The target was a ferredoxin from Bacteroidota, one of a family of small iron-sulfur proteins that carry electrons. The binder, a nanobody, was modelled against a site made of cysteine-bearing loops and a short stretch of helix.

Target sequence: MLYLHRKGKLSIDIKEDMAIKITDECINCGACEPECPNNAIYDAGSAWRFSDGTNLRGIIDFGATQVDAEAVQDAVSDEYYYIVSDKCTECKGFHDEPQCAAVCPVDCCVDDEDVRETETELLEKKAWLHQEG

Starting nanobody: QVQLQESGGGLVQAGGSLRLSCAASGNLDNILLEGWYRQAPGKERELVAGIVRGIPTVYADSVKGRFTISRDNAKNTVYLQMNSLKPEDTAVYYCAVTRLSPDSSYEKELYWGQGTQVTVSS

Structure prediction before any mutation:
Amino acid sequence: MLYLHRKGKLSIDIKEDMAIKITDECINCGACEPECPNNAIYDAGSAWRFSDGTNLRGIIDFGATQVDAEAVQDAVSDEYYYIVSDKCTECKGFHDEPQCAAVCPVDCCVDDEDVRETETELLEKKAWLHQEG
Amino acid sequence: QVQLQESGGGLVQAGGSLRLSCAASGNLDNILLEGWYRQAPGKERELVAGIVRGIPTVYADSVKGRFTISRDNAKNTVYLQMNSLKPEDTAVYYCAVTRLSPDSSYEKELYWGQGTQVTVSS
Repeated sequence: MLYLHRKGKLSIDIKEDMAIKITDECINCGACEPECPNNAIYDAGSAWRFSDGTNLRGIIDFGATQVDAEAVQDAVSDEYYYIVSDKCTECKGFHDEPQCAAVCPVDCCVDDEDVRETETELLEKKAWLHQEG
Repeated sequence: QVQLQESGGGLVQAGGSLRLSCAASGNLDNILLEGWYRQAPGKERELVAGIVRGIPTVYADSVKGRFTISRDNAKNTVYLQMNSLKPEDTAVYYCAVTRLSPDSSYEKELYWGQGTQVTVSS
């Protein structure tokens, strides 16, 4: 945004959490996929579902919309492994750091500056994905 | 630190074969990728084949079925067997290793060999 272009900022104790994305530096090795606790990572061209690796079933609410958790969704990328941001919690509640970034040999799992979520929001998403409570 | 020494490059006729070797020494803990890259004149360096966490996993589409990456664990040496060579395979081939930094749970270190020339004549 304009804010980021116009000034450096002192970033010390407050960092807004951002969703993780896979860049075009990906070598399609698949090392990241099994490390995701929410099954948010998919092979290039693969369709995805909210229900994959979660406890979501049937018609579910997410924000102002409803989706069928078991409905097939179009692949986000046909060229690279990809992360479904609606299933990504940045590993909050499971690990201290995103595990996909830790295992990636080429560092293509990076912050997505366009998708910002607070730790509270990520923990609520975790509870929602796994139907905790 | 990791040191990488390539060998096996040279001139070969189209349809021929070469085997490249990359001997690794130094601190070989926590290796994430052992790979062969190549760079033709005026082109960007590209990954040709890679062993990810000890398993041959990645090949560029242009070399699938012709090139095979393998590793001799006792010698800490990675091989690239290149069969059915084409003039477009002409490039400098570089061995590369990425490893997890000993001081971090997520920072990576990238090491390169000096490169070995492969020239495929038509």

All structures and binding outcomes here were computed, and none was measured. Numbering runs sequentially along each chain, without an antibody scheme.

At the start, the nanobody's L32 and T98 met target P105, its V52 and V58 lay against target C29, and framework residue L47 covered target I27. Binder K108 reached the end of the helix. The best design at any point served as the template, and mutations were kept only if they improved on it.

## Mutant 1: L32F and V52L

Both mutations added bulk, where L32 in CDR1 had touched target P105 and V52 in CDR2 had touched target C29. With this pair included, the binder was predicted to fall far short of the template. No reliable pose emerged, perhaps because the larger side chains did not fit.

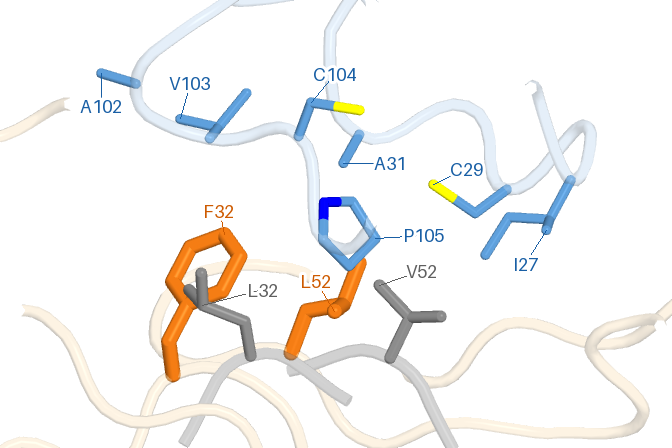
L32F and V52L near target C29 and P105, with old side chains gray, new ones orange and target residues blue. These views use one predicted model apiece and draw its polar contacts as dashes; the discussion ignores those that don't recur across predictions.

## Mutant 2: L32D and K108T

Aspartate replaced the leucine on target P105. Threonine replaced CDR3's K108, which had hydrogen-bonded to the backbone of target A101, A102 and C104 and formed a salt bridge with D107. The mutant ranked far below the template in predicted binding. It could not be placed confidently. Aspartate suits a proline ring poorly, and threonine lacks lysine's reach and charge, so either could have been responsible.

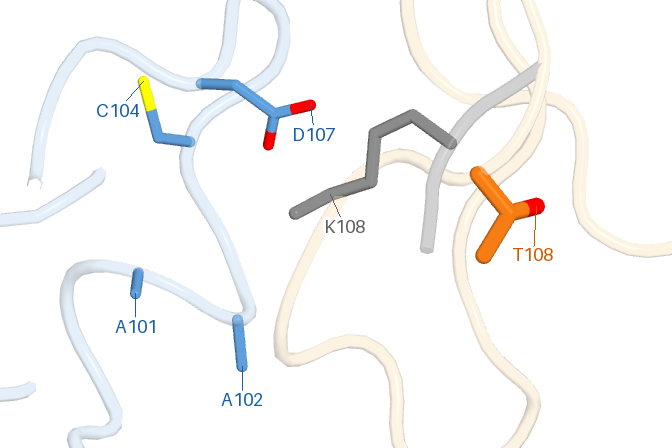
K108T, overlaid on the template's pose, near target A101, A102, C104 and D107.

## Mutant 3: T98I and K108F

Two polar CDR3 residues turned hydrophobic: T98, hydrogen-bonded to target P105's backbone, and K108, paired with target D107. The computed verdict was much weaker binding. The pose was uncertain, but phenylalanine cannot make lysine's polar bonds, which plausibly contributed.

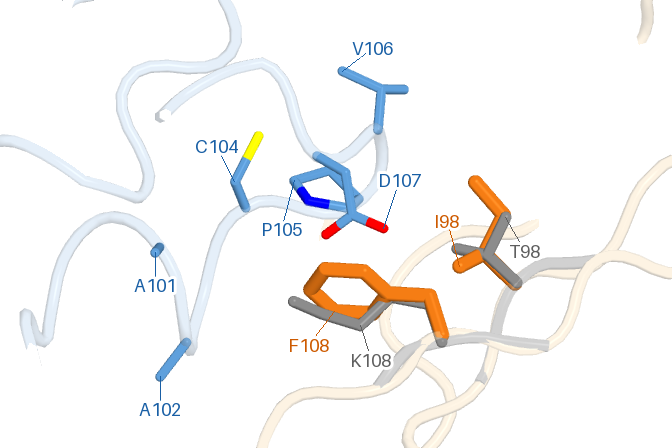
K108F and T98I, overlaid on the template's pose, near target A102, P105 and D107.

## Mutant 4: L33K and V58T

Binder L33 had grazed target I27, P105 and V106, while binder V58 rested on target C29. Set against the template, this mutant's modelled binding was far inferior. No dependable arrangement was found; added charge and polarity may have suited this nonpolar patch badly.

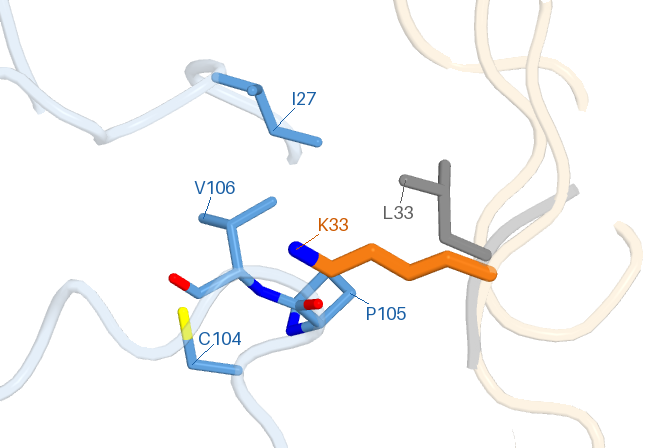
L33K, overlaid on the template's pose, near target I27, P105 and V106.

## Mutant 5: T57S and K108R

These conservative mutations altered T57, which brushed target C29, and K108, which held the target's backbone and D107. The binder was expected to bind less avidly than the template. Its pose was unresolved. Arginine kept the charge, so lysine's shape may also have mattered, though T57S could have contributed.

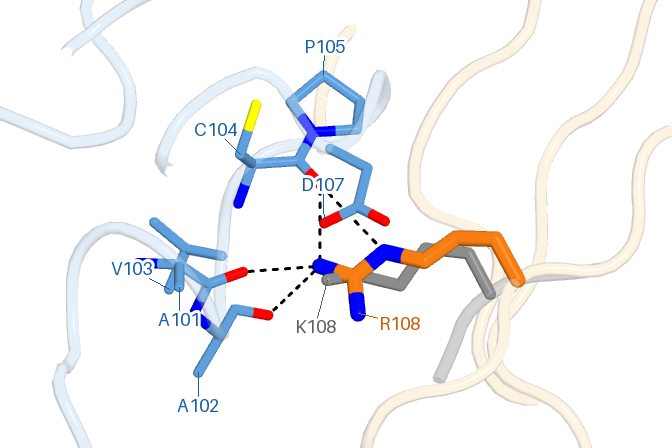
K108R near target A101, A102, C104 and D107.

## Mutant 6: L32I and Y106R

Binder L32, on target P105, became its isomer, and binder Y106, at the fringe of target A102 and D107, gained a charge. Predicted binding weakened sharply. Without a trustworthy pose, the contacts offered no explanation.

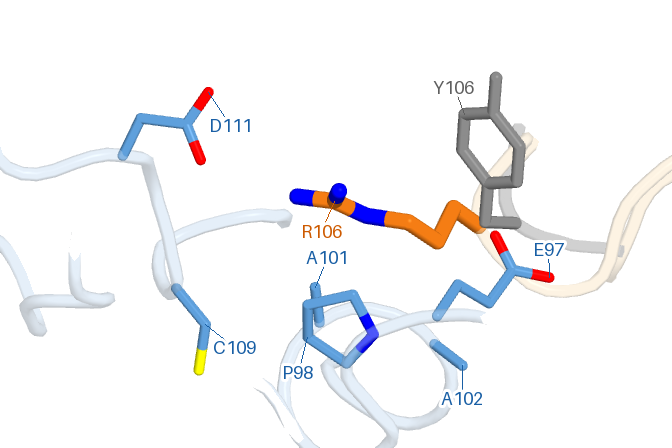
Y106R near target E97, A101 and A102.

## Mutant 7: I55V and L100W

Neither I55 in CDR2 nor L100 in CDR3 had touched the target consistently. With both mutations included, the binder was predicted to outbind the template, and so replaced it.

V55 now nestled against target C29 and A31, and W100 hydrogen-bonded to target A102's backbone, something leucine's side chain cannot do. Binder V52 also reached target P105, while K108 traded its hydrogen bond to target C104 for packing. New contacts on both sides of the site probably helped, though neither mutation was tested alone.

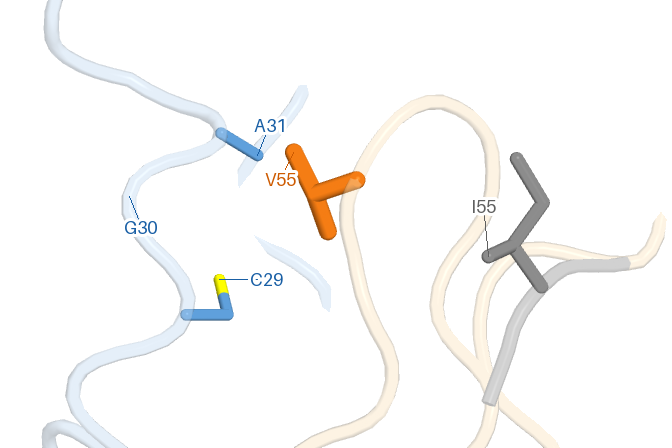
I55V near target C29, G30 and A31, with the old binder overlaid on the new pose.

## Mutant 8: T98V and Y106V

Binder T98 had both packed against and hydrogen-bonded to target P105, and binder Y106 by now lay across target E97, A101 and A102. The double valine mutant ranked higher in predicted binding and became the template.

V98 only skimmed target P105, and binder V106 retained target E97 and A102. These sparser contacts did not explain the gain, but the threonine's hydrogen bond was apparently dispensable.

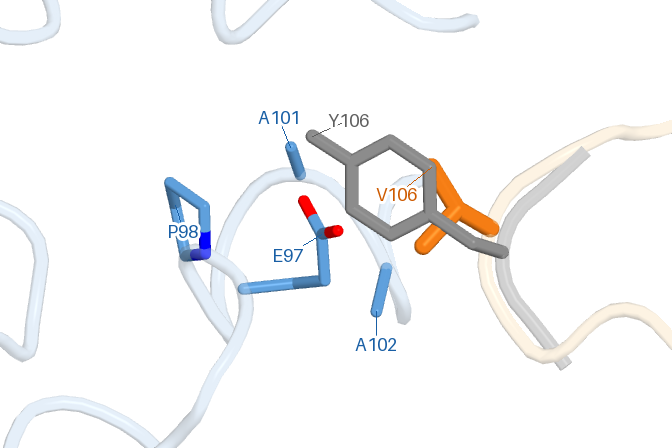
Y106V near target E97, A101 and A102.

## Mutant 9: V58I and V98F

Two valines grew: V58, against target C29, and V98, just touching target P105. The prediction called for much weaker binding. No convincing pose formed, and crowding at either position was a possible cause.

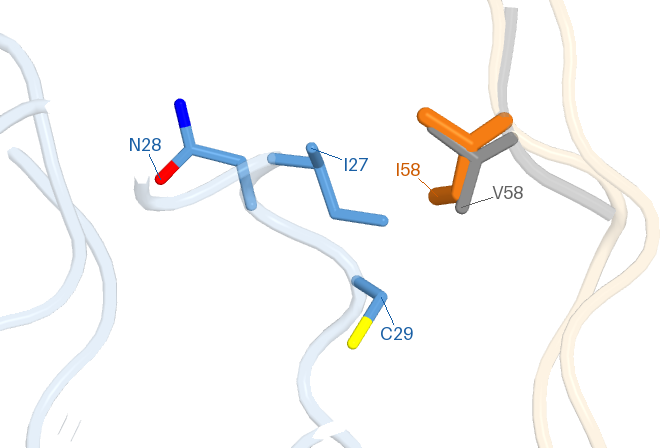
V58I near target I27, N28 and C29.

## Mutant 10: L32G and V106Y

Binder L32, now against target V103 and P105, lost its side chain, while binder V106, on target E97 and A102, reverted to tyrosine. Compared with the template, modelled binding was inferior.

The tyrosine spread over target E97, P98, A101 and A102, hydrogen-bonding to Q99 and the P98 backbone. However, G32 hardly reached target P105, binder L33 lost its packing there, and V55 left target C29. The lost hydrophobic packing may have outweighed the new bonds.

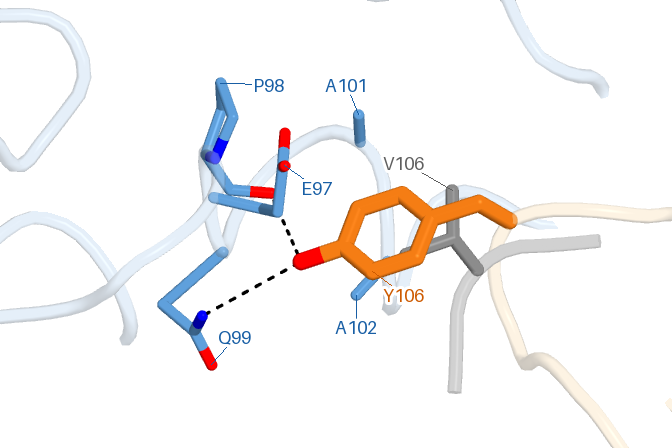
V106Y near target E97, P98, Q99 and A102.

## Mutant 11: V58T and V98R

A hydroxyl arrived where V58 had met target C29, and a long charged chain where V98 had skimmed target P105. This binder was expected to bind far less avidly than the template. It had no reliable pose, possibly because polar groups are costly to bury against nonpolar surfaces.

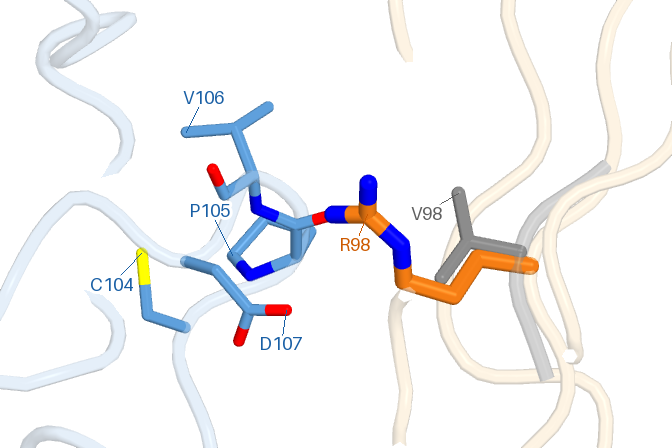
V98R, overlaid on the template's pose, near target P105, V106 and D107.

## Mutant 12: V55S and K108D

Serine replaced V55, which had rested on target C29 and A31, and aspartate replaced K108, the partner of target D107. Computed binding dropped steeply. The placement was uncertain, but two neighboring aspartates would probably repel, and serine offers little hydrophobic surface.

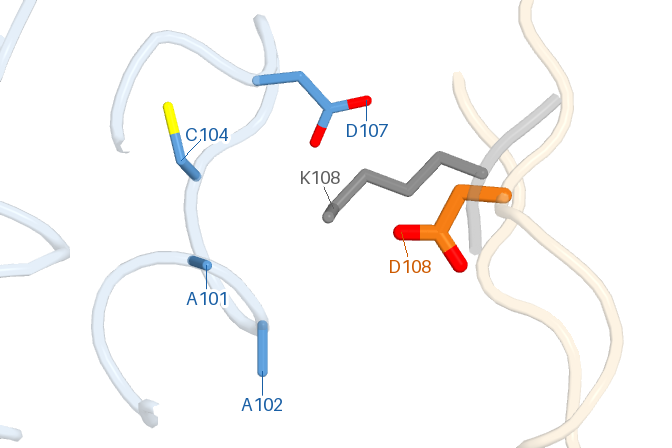
K108D, overlaid on the template's pose, near target A101, A102 and D107.

## Mutant 13: V55L and S105Q

Both side chains lengthened: V55 on target C29 and A31, and S105 at the edge of target A102. Carrying these mutations, the binder was predicted to underperform the template by a wide margin. Both positions kept their contacts, while L32 lost target V103. That hinted at a disturbed fit but hardly explained so large a drop.

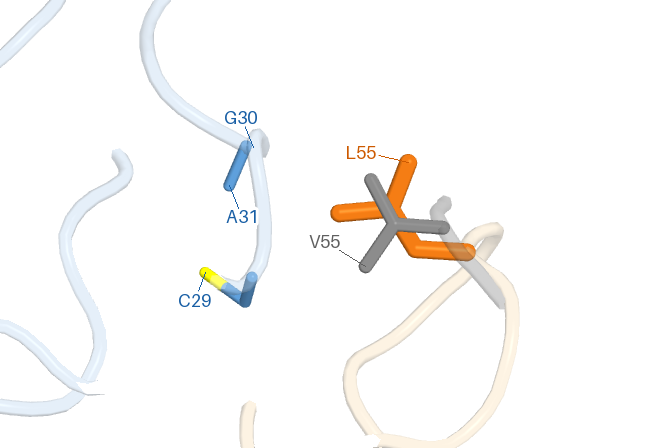
V55L near target C29, G30 and A31.

## Mutant 14: L32I and L33D

Both CDR1 leucines had pressed on target P105, with L32 also reaching target V103. In predicted binding, the mutant ranked far below the template. No pose could be trusted. A charge beside the proline, altered branching at binder position 32, or both may have spoiled the packing.

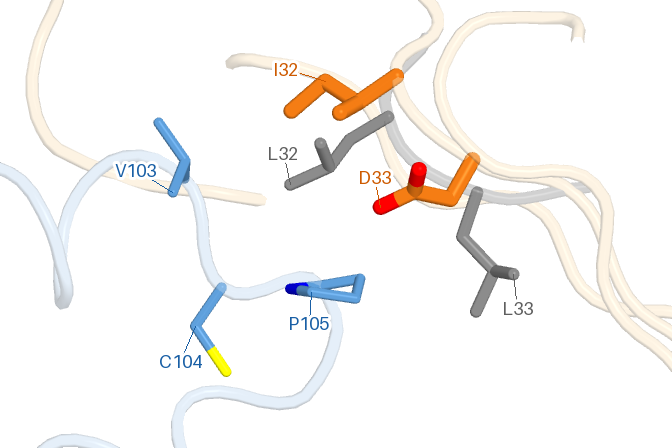
L32I and L33D, overlaid on the template's pose, near target V103, C104 and P105.

## Mutant 15: N30G and S101K

Neither N30 in CDR1 nor S101 in CDR3 had a lasting target contact. The computed verdict was improved binding, and this mutant became the template.

The new residues made no stable contact either, though V98 took over from V52 in packing against target P105. The contacts left the gain unexplained; a change in loop shape or longer-range attraction to the acidic target was possible.

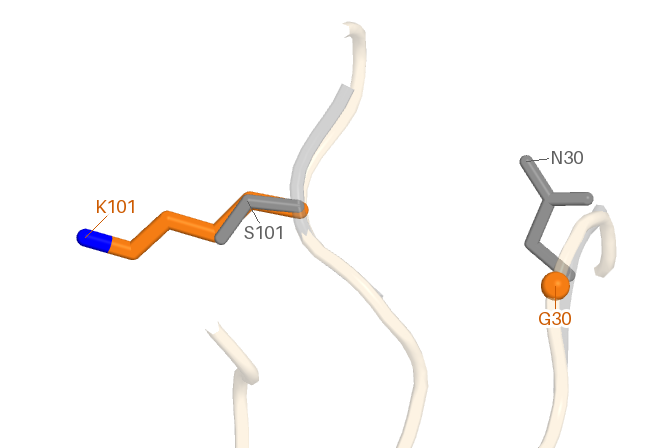
N30G and S101K, with no target residue near enough to draw.

## Mutant 16: W100R and V106Y

Binder W100 had hydrogen-bonded to target A102's backbone, and binder V106 had leaned on target E97. Against the template, this mutant's modelled binding was much poorer.

R100 kept the hydrogen bond, Y106 touched target E97 and A102, and K108 regained its bond to target C104, yet L32 lost target V103. The contacts did not clearly account for the decline.

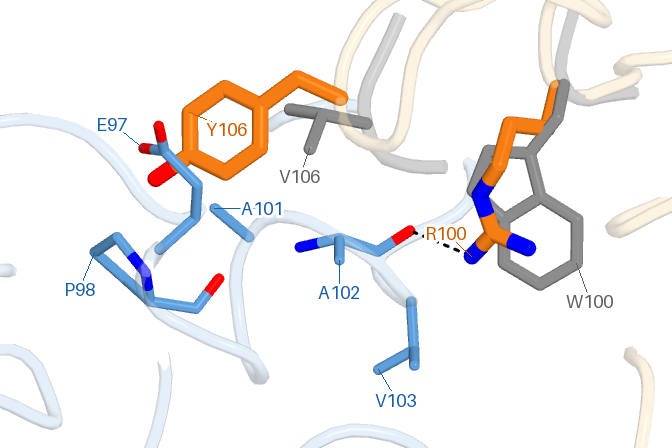
V106Y and W100R near target E97, A102 and V103.

## Mutant 17: L33V and V55G

Two side chains shrank: L33 on target P105, and V55 on target C29 and A31. The binder was expected to bind much less avidly than the template.

The pose shifted. V33 touched target I27 and P105, while binder P56, V58 and K108 picked up target C29, I27 and P105, respectively. But G55 had no lasting contact, L32 lost target V103 and P105, and V98 lost P105 too. The new packing was apparently a poor substitute.

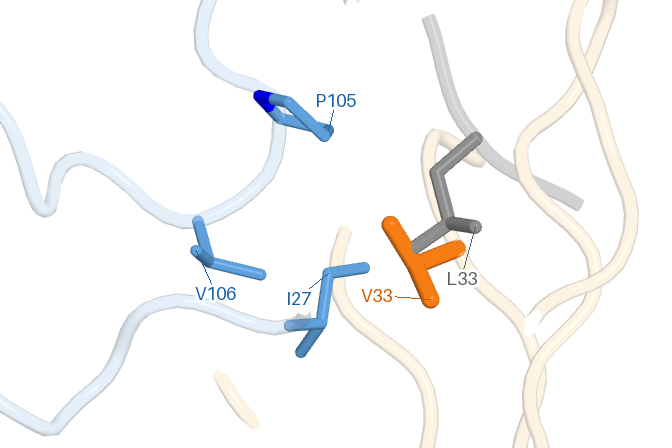
L33V near target I27, P105 and V106.

## What the target wanted

The best design was mutant 15, which carried N30G, I55V, T98V, L100W, S101K and Y106V. Its predicted binding was far better than the starting nanobody's, and its interface was modelled confidently.

Final nanobody: QVQLQESGGGLVQAGGSLRLSCAASGNLDGILLEGWYRQAPGKERELVAGIVRGVPTVYADSVKGRFTISRDNAKNTVYLQMNSLKPEDTAVYYCAVVRWKPDSSVEKELYWGQGTQVTVSS

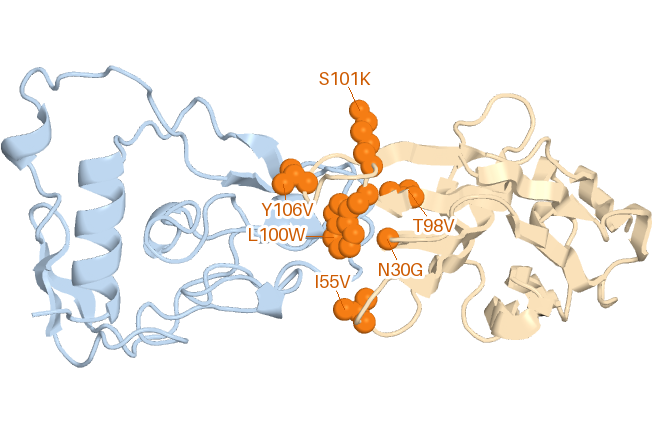
The final complex, with the target pale blue, the binder pale orange and mutated side chains as orange spheres.

Because mutations came in pairs, preferences at single positions remained inferences. The predictions favored closely fitted aliphatic side chains: binder L32, L33 and V98 around target P105, binder V52, V55 and V58 around target C29, and the untested L47 on target I27. In CDR3, they favored K108 for its bonds to the target's backbone and D107, W100 for a hydrogen bond to target A102, and a compact V106 against target E97.

They disfavored every mutant that replaced binder L32 or K108, even conservatively, along with those that brought charge or extra bulk into the hydrophobic patches or cut a packing residue down to glycine.